Q: The starting design is an antibody Fv: VH: QVQLVQSGAEVKKPGASVKVSCKASGYDVLRSDIHWVRQAPGQGLEWVGWIDFRKGRTFYAQKFRGRVTMTRDTSISTAYMELSRLRSDDTAVYYCARTPDEYESGGFPYWGRGTLVTVSS VL: QAVLTQPPSVSGAPGQRVTISCTGSSSNVRAGSLVHWYQQLPGTAPKLLIYGNSLRHSGVPDRFSGSKSGTSASLAITGLQAEDEADYYCQSRLGISLYQVFGGGTQLTVL

Its target is a HicB-like antitoxin domain-containing protein: MIKQLTAIIEREGDGYVSLCPELDIASQGDSVEDARNNLREAIELFFETASQFEIQTRLHQEVYVTSLEVAIG

Modelled complex:
């Protein structure tokens, strides 16, 4: 089964941090690709090891990503 | 059974360095992260930083950057925290703690018993 | 400055219910961040009580419960017992970063 989740990736210092907001799972890497792949690994481990109750409790978060148009001057 | 066994108490003078160890057993250390948390006498818990065993990558709280170094030796399943240029307000119990996942979001169910570091002249 | 604000102390009589709040600011703690709770008895390491806002760690009595709404979390203890007299800490991750923050701690006194 394939599930689509959100990855938010941000530079921090000379590396990158990544976050899955639906699960509040975070990871890091030396590149955007590493941070994304390490996050995927962490999420897959969560689904492999967590109880069904924990999965149902955490995974029901809703996340919406959108753009905003703002006036700044 | 997960265990974190820490090195014994240390007494240091201001300006010195201390290196605390935390030996892990009862799980695959390459799938785990070690956090360091300190507690000064009569004070609350303060997160110092984190190291992953697999890559040795570290993240330190801003307050400790430049003075703290975290390392690990995977061959003996041991993490280390070294704090340099000690001052009297570094006197605290230093804990190592483990989350069972590499993603830093599950809380810390496993703690060492702590290492008292006393900095006095 | 603490990112997570807890009352410095609370008290209750045996058998009563107490709650301990843990409040983040919107600039430091996301509404979607998970909050964890620890009990610390004198001279011992902290002990995980609640993780992921509301999940009880193995072996924790069901009279301990956690909840979260927005950036504010709460630990509730019902049927208060003398052995519950301890310090309690909340913990969360700081924003998108990997940094962990603890609340300032709450001393619970059982009267």
């Amino acid at each position: 089964m394939i599930k689509q989740l959100t990855a938010i990736i941000e530079r921090e210092g000379d590396g990158y941090v990544s976050l899955c907001p639906e699960l509040d799972i975070a990871s890091q890497g030396d590149s955007v690709e590493d941070a994304r792949n390490n996050l995927r690994e962490a999420i897959e481990l969560f689904f492999e090891t967590a109880s069904q109750f924990e999965i149902q409790t955490r995974l029901h978060q809703e996340v919406y990503v959108t753009s905003l148009e703002v006036a700044i001057g | 059974q997960v265990q974190l066994v820490q090195s014994g108490a240390e007494v240091k003078k201001p300006g010195a360095s201390v290196k605390v160890s935390c030996k892990a057993s009862g799980y695959d250390v390459l799938r785990s992260d070690i956090h360091w948390v300190r507690q000064a006498p009569g004070q609350g818990l303060e997160w110092v930083g984190w190291i992953d065993f697999r890559k040795g990558r570290t993240f330190y709280a801003q307050k400790f950057r430049g003075r703290v170094t975290m390392t690990r030796d995977t061959s003996i399943s041991t993490a280390y925290m070294e704090l340099s240029r000690l001052r009297s307000d570094d006197t605290a119990v230093y804990y190592c703690a483990r989350t069972p996942d590499e993603y830093e979001s599950g809380g810390f169910p496993y703690w060492g018993r702590g290492t008292l570091v006393t900095v006095s002249s | 400055q603490a990112v997570l604000t807890q009352p410095p102390s609370v008290s209750g009589a045996p058998g009563q219910r107490v709650t301990i709040s843990c409040t983040g600011s919107s600039s430091n703690v996301r509404a979607g961040s998970l909050v964890h709770w620890y009990q610390q008895l004198p001279g011992t390491a902290p002990k995980l009580l609640i993780y992921g806002n509301s999940l009880r760690h193995s072996g924790v009595p069901d009279r301990f419960s956690g909840s979260k709404s927005g950036t504010s979390a709460s630990l509730a203890i019902t049927g208060l017992q003398a052995e519950d007299e301890a310090d309690y800490y909340c913990q969360s991750r700081l924003g998108i970063s990997l940094y962990q923050v603890f609340g300032g701690g709450t001393q619970l006194t059982v009267l």

How does the antibody sit?

A: With each chain numbered sequentially, VL R30 and VL R93 form salt bridges with target D24, while VL I96 and VL L98 lie on the target's strands. VH R54 and VH R57 pair with target E41 and D30, and VH Y103 rests against target I25 and A42. All structures and binding outcomes here are computed predictions, not measurements.

Q: Would you keep the VL I96K + VL L98N variant or drop it?

A: Drop it; predicted binding suffers. In the starting design, VL I96 covers target I8, E10 and L19, and VL L98 covers target V17, A26 and Q28. Polar replacements probably suit this partly hydrophobic surface poorly, though the variant cannot be placed reliably enough to show its contacts.

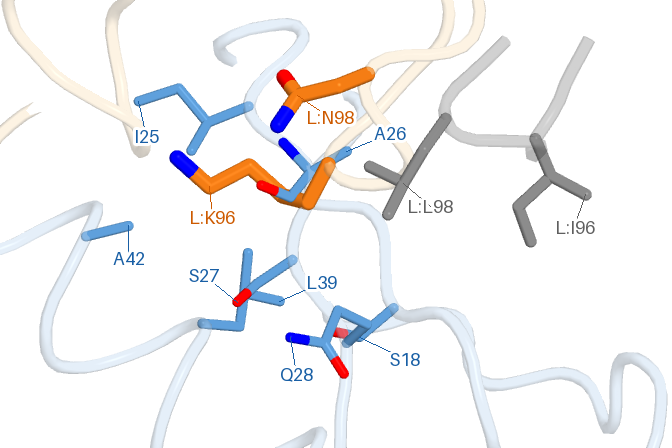
VL I96K + VL L98N is overlaid on the earlier pose near target A26 and Q28, with old side chains gray, new ones orange and target residues blue. In every panel, a dashed line is a polar contact in that particular model; the discussion ignores those that don't recur across predictions.

Q: Is VH E102P + VH E104Y an upgrade or a downgrade?

A: A predicted upgrade, and it becomes the current lead. Both glutamates hardly engage the target, whereas VH P102 rests on target L45, and VH Y104 meets target F46 and hydrogen-bonds to target E54. Trading negative charge for nonpolar contact plausibly suits this acidic target, though neither change can be credited alone.

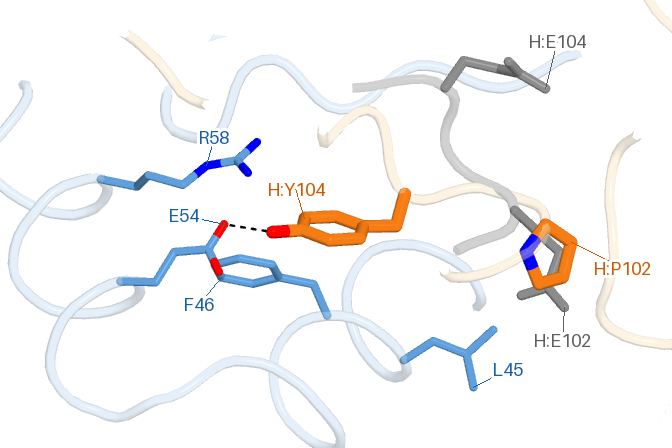
VH E102P + VH E104Y is shown near target L45, F46 and E54, with the old binder overlaid on the new pose.

Q: What is your verdict on VH W50L + VH S105D: a help, a hindrance, or neither?

A: Neither, really, in the prediction, so the lead stands. VH L50 only grazes target Q28, where the tryptophan packs. VH D105 gives up serine's hydrogen bond to the target D24 backbone and puts a like charge nearby. A backbone hydrogen bond to target R58 and a salt bridge from VH K55 to target D34 may compensate.

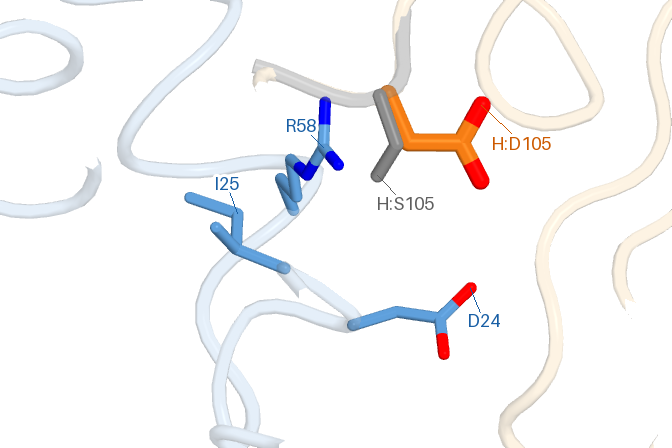
VH S105D is shown beside target D24, I25 and R58.

Q: Could VH R57H + VH Y104M boost binding?

A: No, predicted binding stays about level, and neither change is kept. VH H57 replaces salt bridges to target D30 and D34 with hydrogen bonds to target Q28 and D30. VH M104 loses tyrosine's contacts with target F46 and E54, perhaps offset by VH R31 settling against target L45.

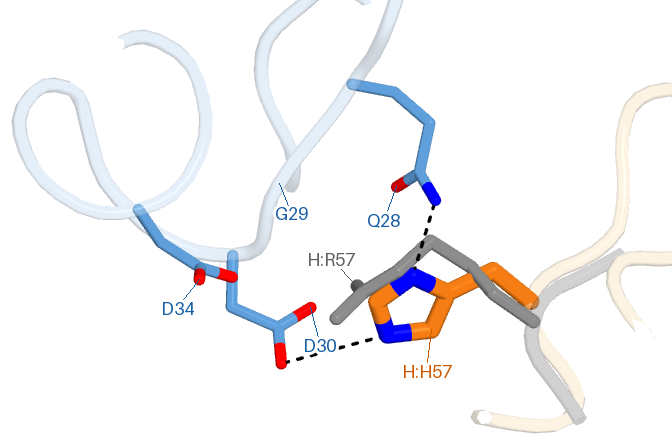
VH R57H is shown near target Q28, D30 and D34.

Q: Would you keep or drop VH G106I + VL L55F?

A: Either way; modelled binding hardly shifts, so the lead stays. VH position 106 has no stable contact before or after. VL F55 extends leucine's coverage of target F53 and E54 to T57 and R58, but the salt bridge from VH R54 to target E41 disappears, possibly cancelling any benefit.

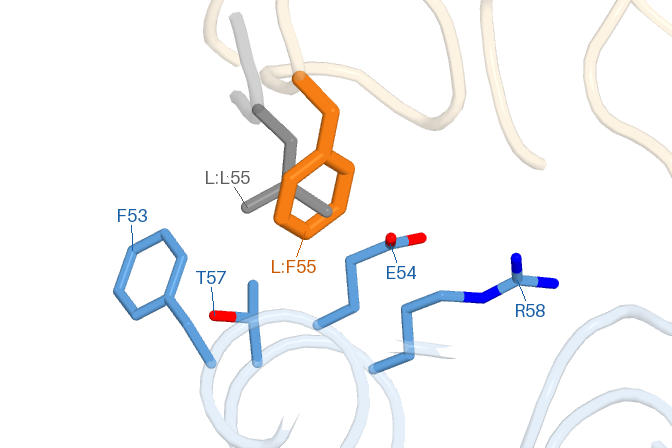
VL L55F is shown with target F53, E54, T57 and R58.

Q: Is VH S105A + VL Y99N an upgrade or a downgrade?

A: Neither; it is a predicted sideways move and is not carried forward. Alanine loses serine's hydrogen bond to the target D24 backbone, and VL N99 loses only a marginal touch on target E12. VH Y103 takes over target F46 from VH Y104, suggesting that the loop can adjust.

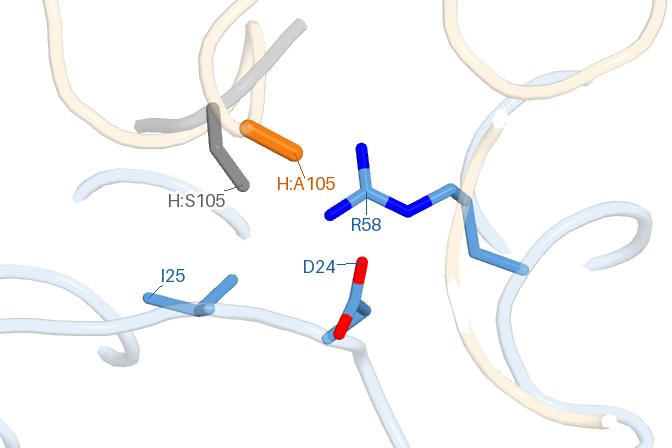
VH S105A is shown beside target D24, I25 and R58.

Q: Is VH S105N + VL S97G a help, a hindrance, or neither?

A: A large help to predicted binding, making this the current lead. VH N105 keeps the hydrogen bond to the target D24 backbone, and adds bonds to that residue's side chain and, through its own backbone, to target R58. A neutral amide can donate to a carboxylate without repulsion. VL position 97 barely reaches the target either way, but glycine may contribute through loop shape.

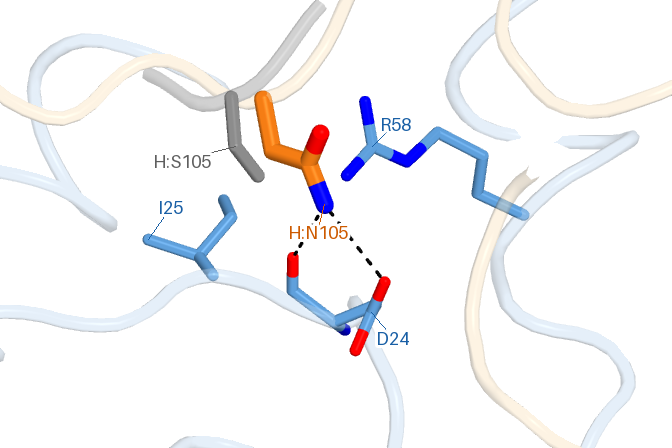
VH S105N is shown beside target D24, I25 and R58.

Q: Could VH Y104F + VL I96T strengthen binding?

A: No, predicted binding falls sharply, so the lead stays. VH F104 lacks the hydroxyl that bonds to target E54 and also leaves target F46. VL T96 hydrogen-bonds to target E10 and keeps L19, but loses I8. Since the earlier VH M104 variant holds level without the tyrosine's contacts, their loss may not be the whole explanation.

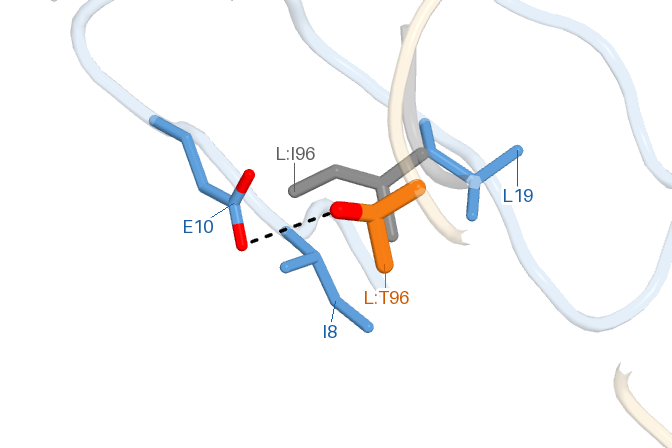
VL I96T is shown with target I8, E10 and L19.

Q: Would you keep or drop VH D101T + VH P102F?

A: Keep it; predicted binding improves, and it becomes the current lead. VH T101 trades a hydrogen bond to target T49 for packing against target L45 and T49. VH F102 spreads across target E41, A42 and L45, where proline meets only L45. VH R31 also gains a salt bridge to target E48. Broader coverage and less negative charge probably suit this helix.

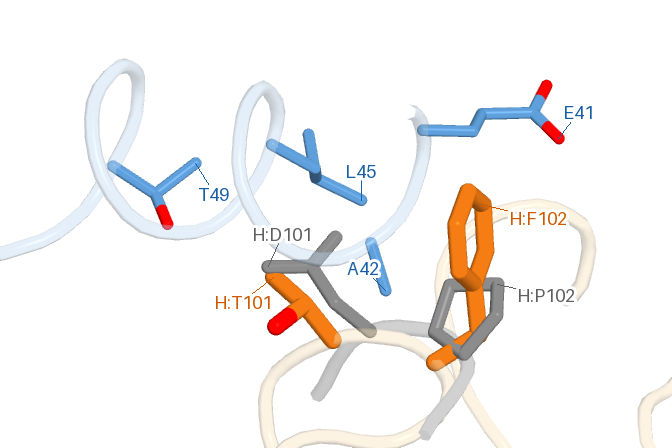
VH D101T + VH P102F is shown against target E41, A42, L45 and T49.

Q: Is VL I96Y + VL L98Q an upgrade or a downgrade?

A: A predicted downgrade, so it is set aside. VL Y96 hydrogen-bonds to target E10 but shifts from target L19 to V17. VL Q98 exchanges packing along target A26, S27 and Q28 for a hydrogen bond to the A26 backbone. Polar bonds apparently do not repay the lost aliphatic fit.

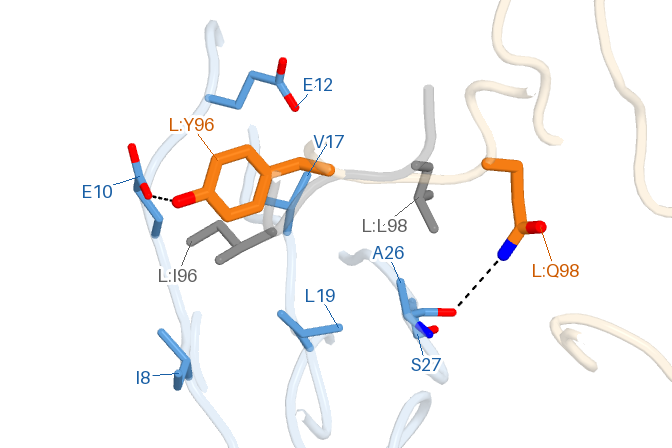
VL I96Y + VL L98Q is shown near target E10, V17, L19 and A26.

Q: What is your verdict on VH Y104T + VL L98Q?

A: A major hindrance to computed binding; the lead holds. VH T104 bonds to the target A26 backbone instead of reaching target F46 and E54, and VL Q98 only skims the strand that leucine covers. Loosening both patches together may explain the size of the drop.

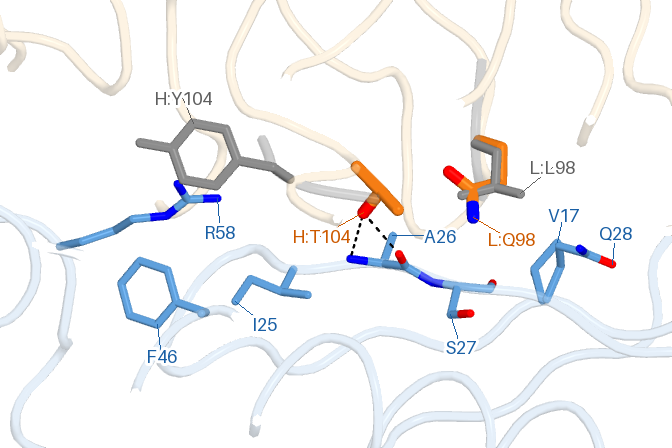
VH Y104T + VL L98Q is shown with target A26, S27, Q28 and F46.

Q: Could VH R57P + VL S33R boost binding?

A: No, it is expected to weaken binding greatly, and is not kept. VH P57 touches target Q28 but forfeits arginine's salt bridge to target D34. Neighbouring VH T58 loses its backbone hydrogen bond to target Q28, perhaps because proline constrains the loop. VL R33 turns a faint contact with target D24 into a salt bridge, but VL R30 loses its own.

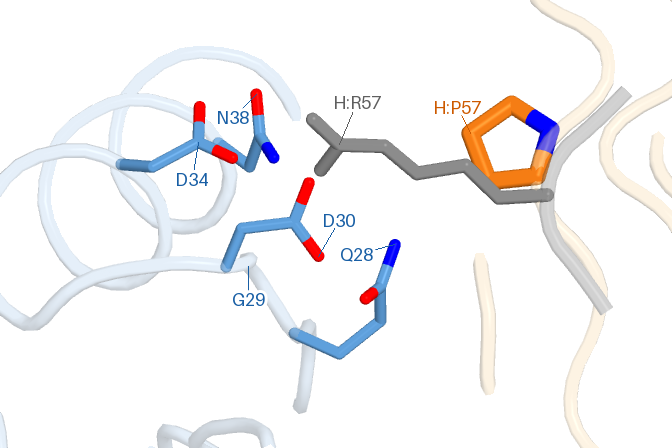
VH R57P is shown near target Q28, D30 and D34.

Q: Would you keep or drop VH N105S + VL I96R?

A: Drop it; predicted binding suffers badly. VH S105 still bonds to target R58 and the D24 backbone, but not to the D24 side chain. VL R96 keeps target L19 and gains a salt bridge to target E10, so its contacts reveal no obvious fault. VH K55 also loses target N38 and E41. The result fits a preference for VH N105 without isolating it.

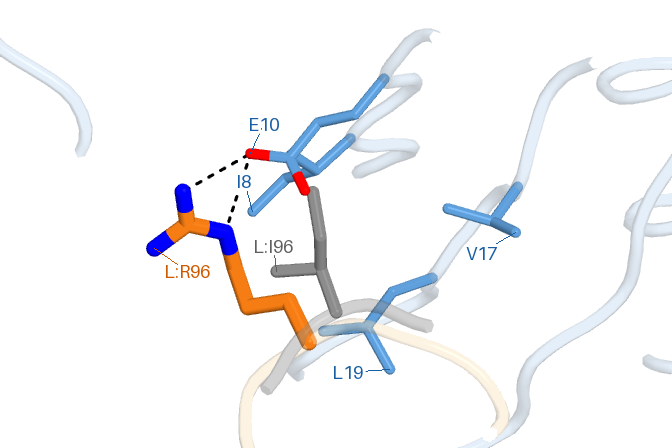
VL I96R is shown with target I8, E10 and L19.

Q: Is VH F102P + VH N105D an upgrade or a downgrade?

A: A steep predicted downgrade, leaving the lead unchanged. Proline retains target L45 but gives up E41 and A42, while aspartate replaces the hydrogen bonds to target D24 with a nearby like charge. The earlier VH D105 variant holds level against serine, so the cost here may lie in losing asparagine and phenylalanine more than in repulsion.

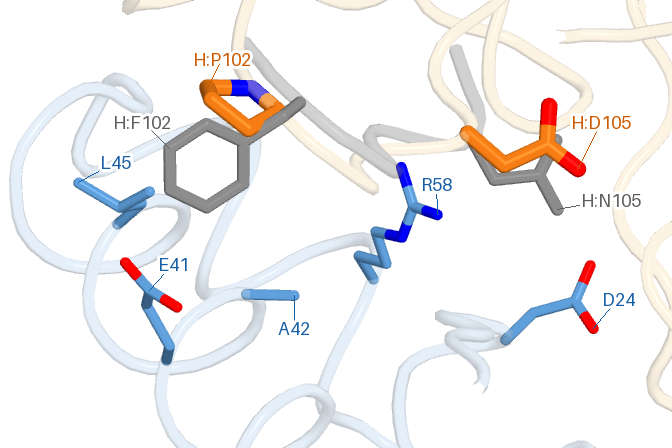
VH F102P + VH N105D is shown with target D24, E41, A42 and L45.

Q: Is VH K55Y + VL R30I a help, a hindrance, or neither?

A: A large predicted hindrance, so the lead stays. VH Y55 only brushes target N38, where lysine makes a hydrogen bond alongside its salt bridge to target E41. VL I30 loses arginine's salt bridge to target D24. Removing positive partners for these acidic residues is the likely cost.

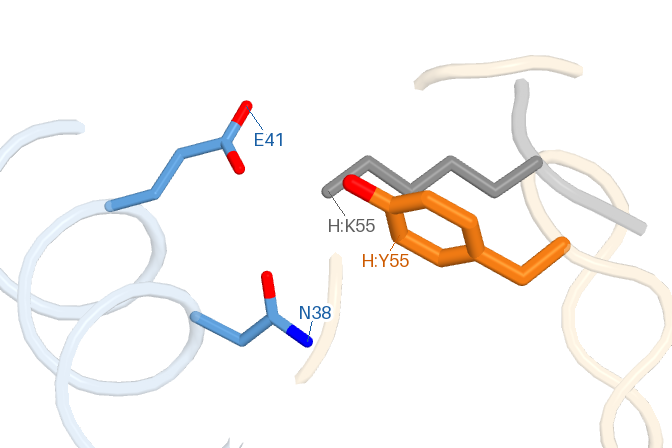
VH K55Y is shown beside target N38 and E41.

Q: Which design is best overall?

A: The one carrying VH D101T + VH E102F + VH E104Y + VH S105N + VL S97G: VH: QVQLVQSGAEVKKPGASVKVSCKASGYDVLRSDIHWVRQAPGQGLEWVGWIDFRKGRTFYAQKFRGRVTMTRDTSISTAYMELSRLRSDDTAVYYCARTPTFYYNGGFPYWGRGTLVTVSS VL: QAVLTQPPSVSGAPGQRVTISCTGSSSNVRAGSLVHWYQQLPGTAPKLLIYGNSLRHSGVPDRFSGSKSGTSASLAITGLQAEDEADYYCQSRLGIGLYQVFGGGTQLTVL

Its predicted binding is far better than the starting design's, with moderate confidence in the modelled interface.

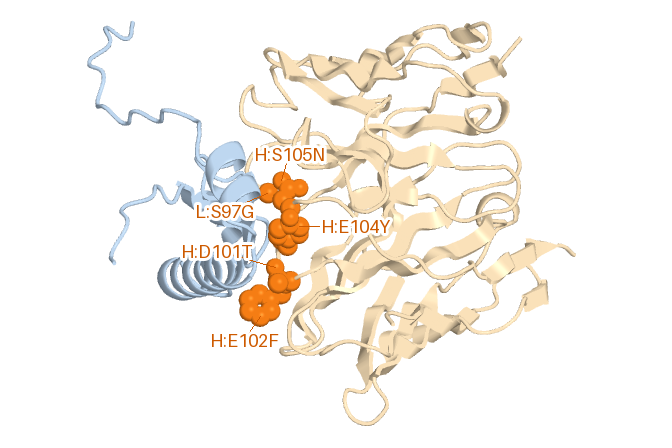
The whole final complex is shown with the target pale blue, the binder pale orange and side chains that differ from the start as orange spheres.

Q: What does this target want from a binder?

A: The changes come in pairs, so single-position preferences are inferences. The predictions favor an uncharged stretch of CDR-H3: VH T101 and aromatic VH F102 around target L45, VH Y104 reaching target F46 and E54, and the VH N105 amide at target D24. On the strands, they favor aliphatic VL I96 and VL L98, with glycine between them. They also favor basic residues facing target acids: VL R30 at D24, VH K55 at E41 and VH R57 at D34, although a variant with histidine there holds level.

They argue against polar or charged replacements at VL 96 and 98, proline at VH 57, giving up VH N105, and stripping away those basic partners.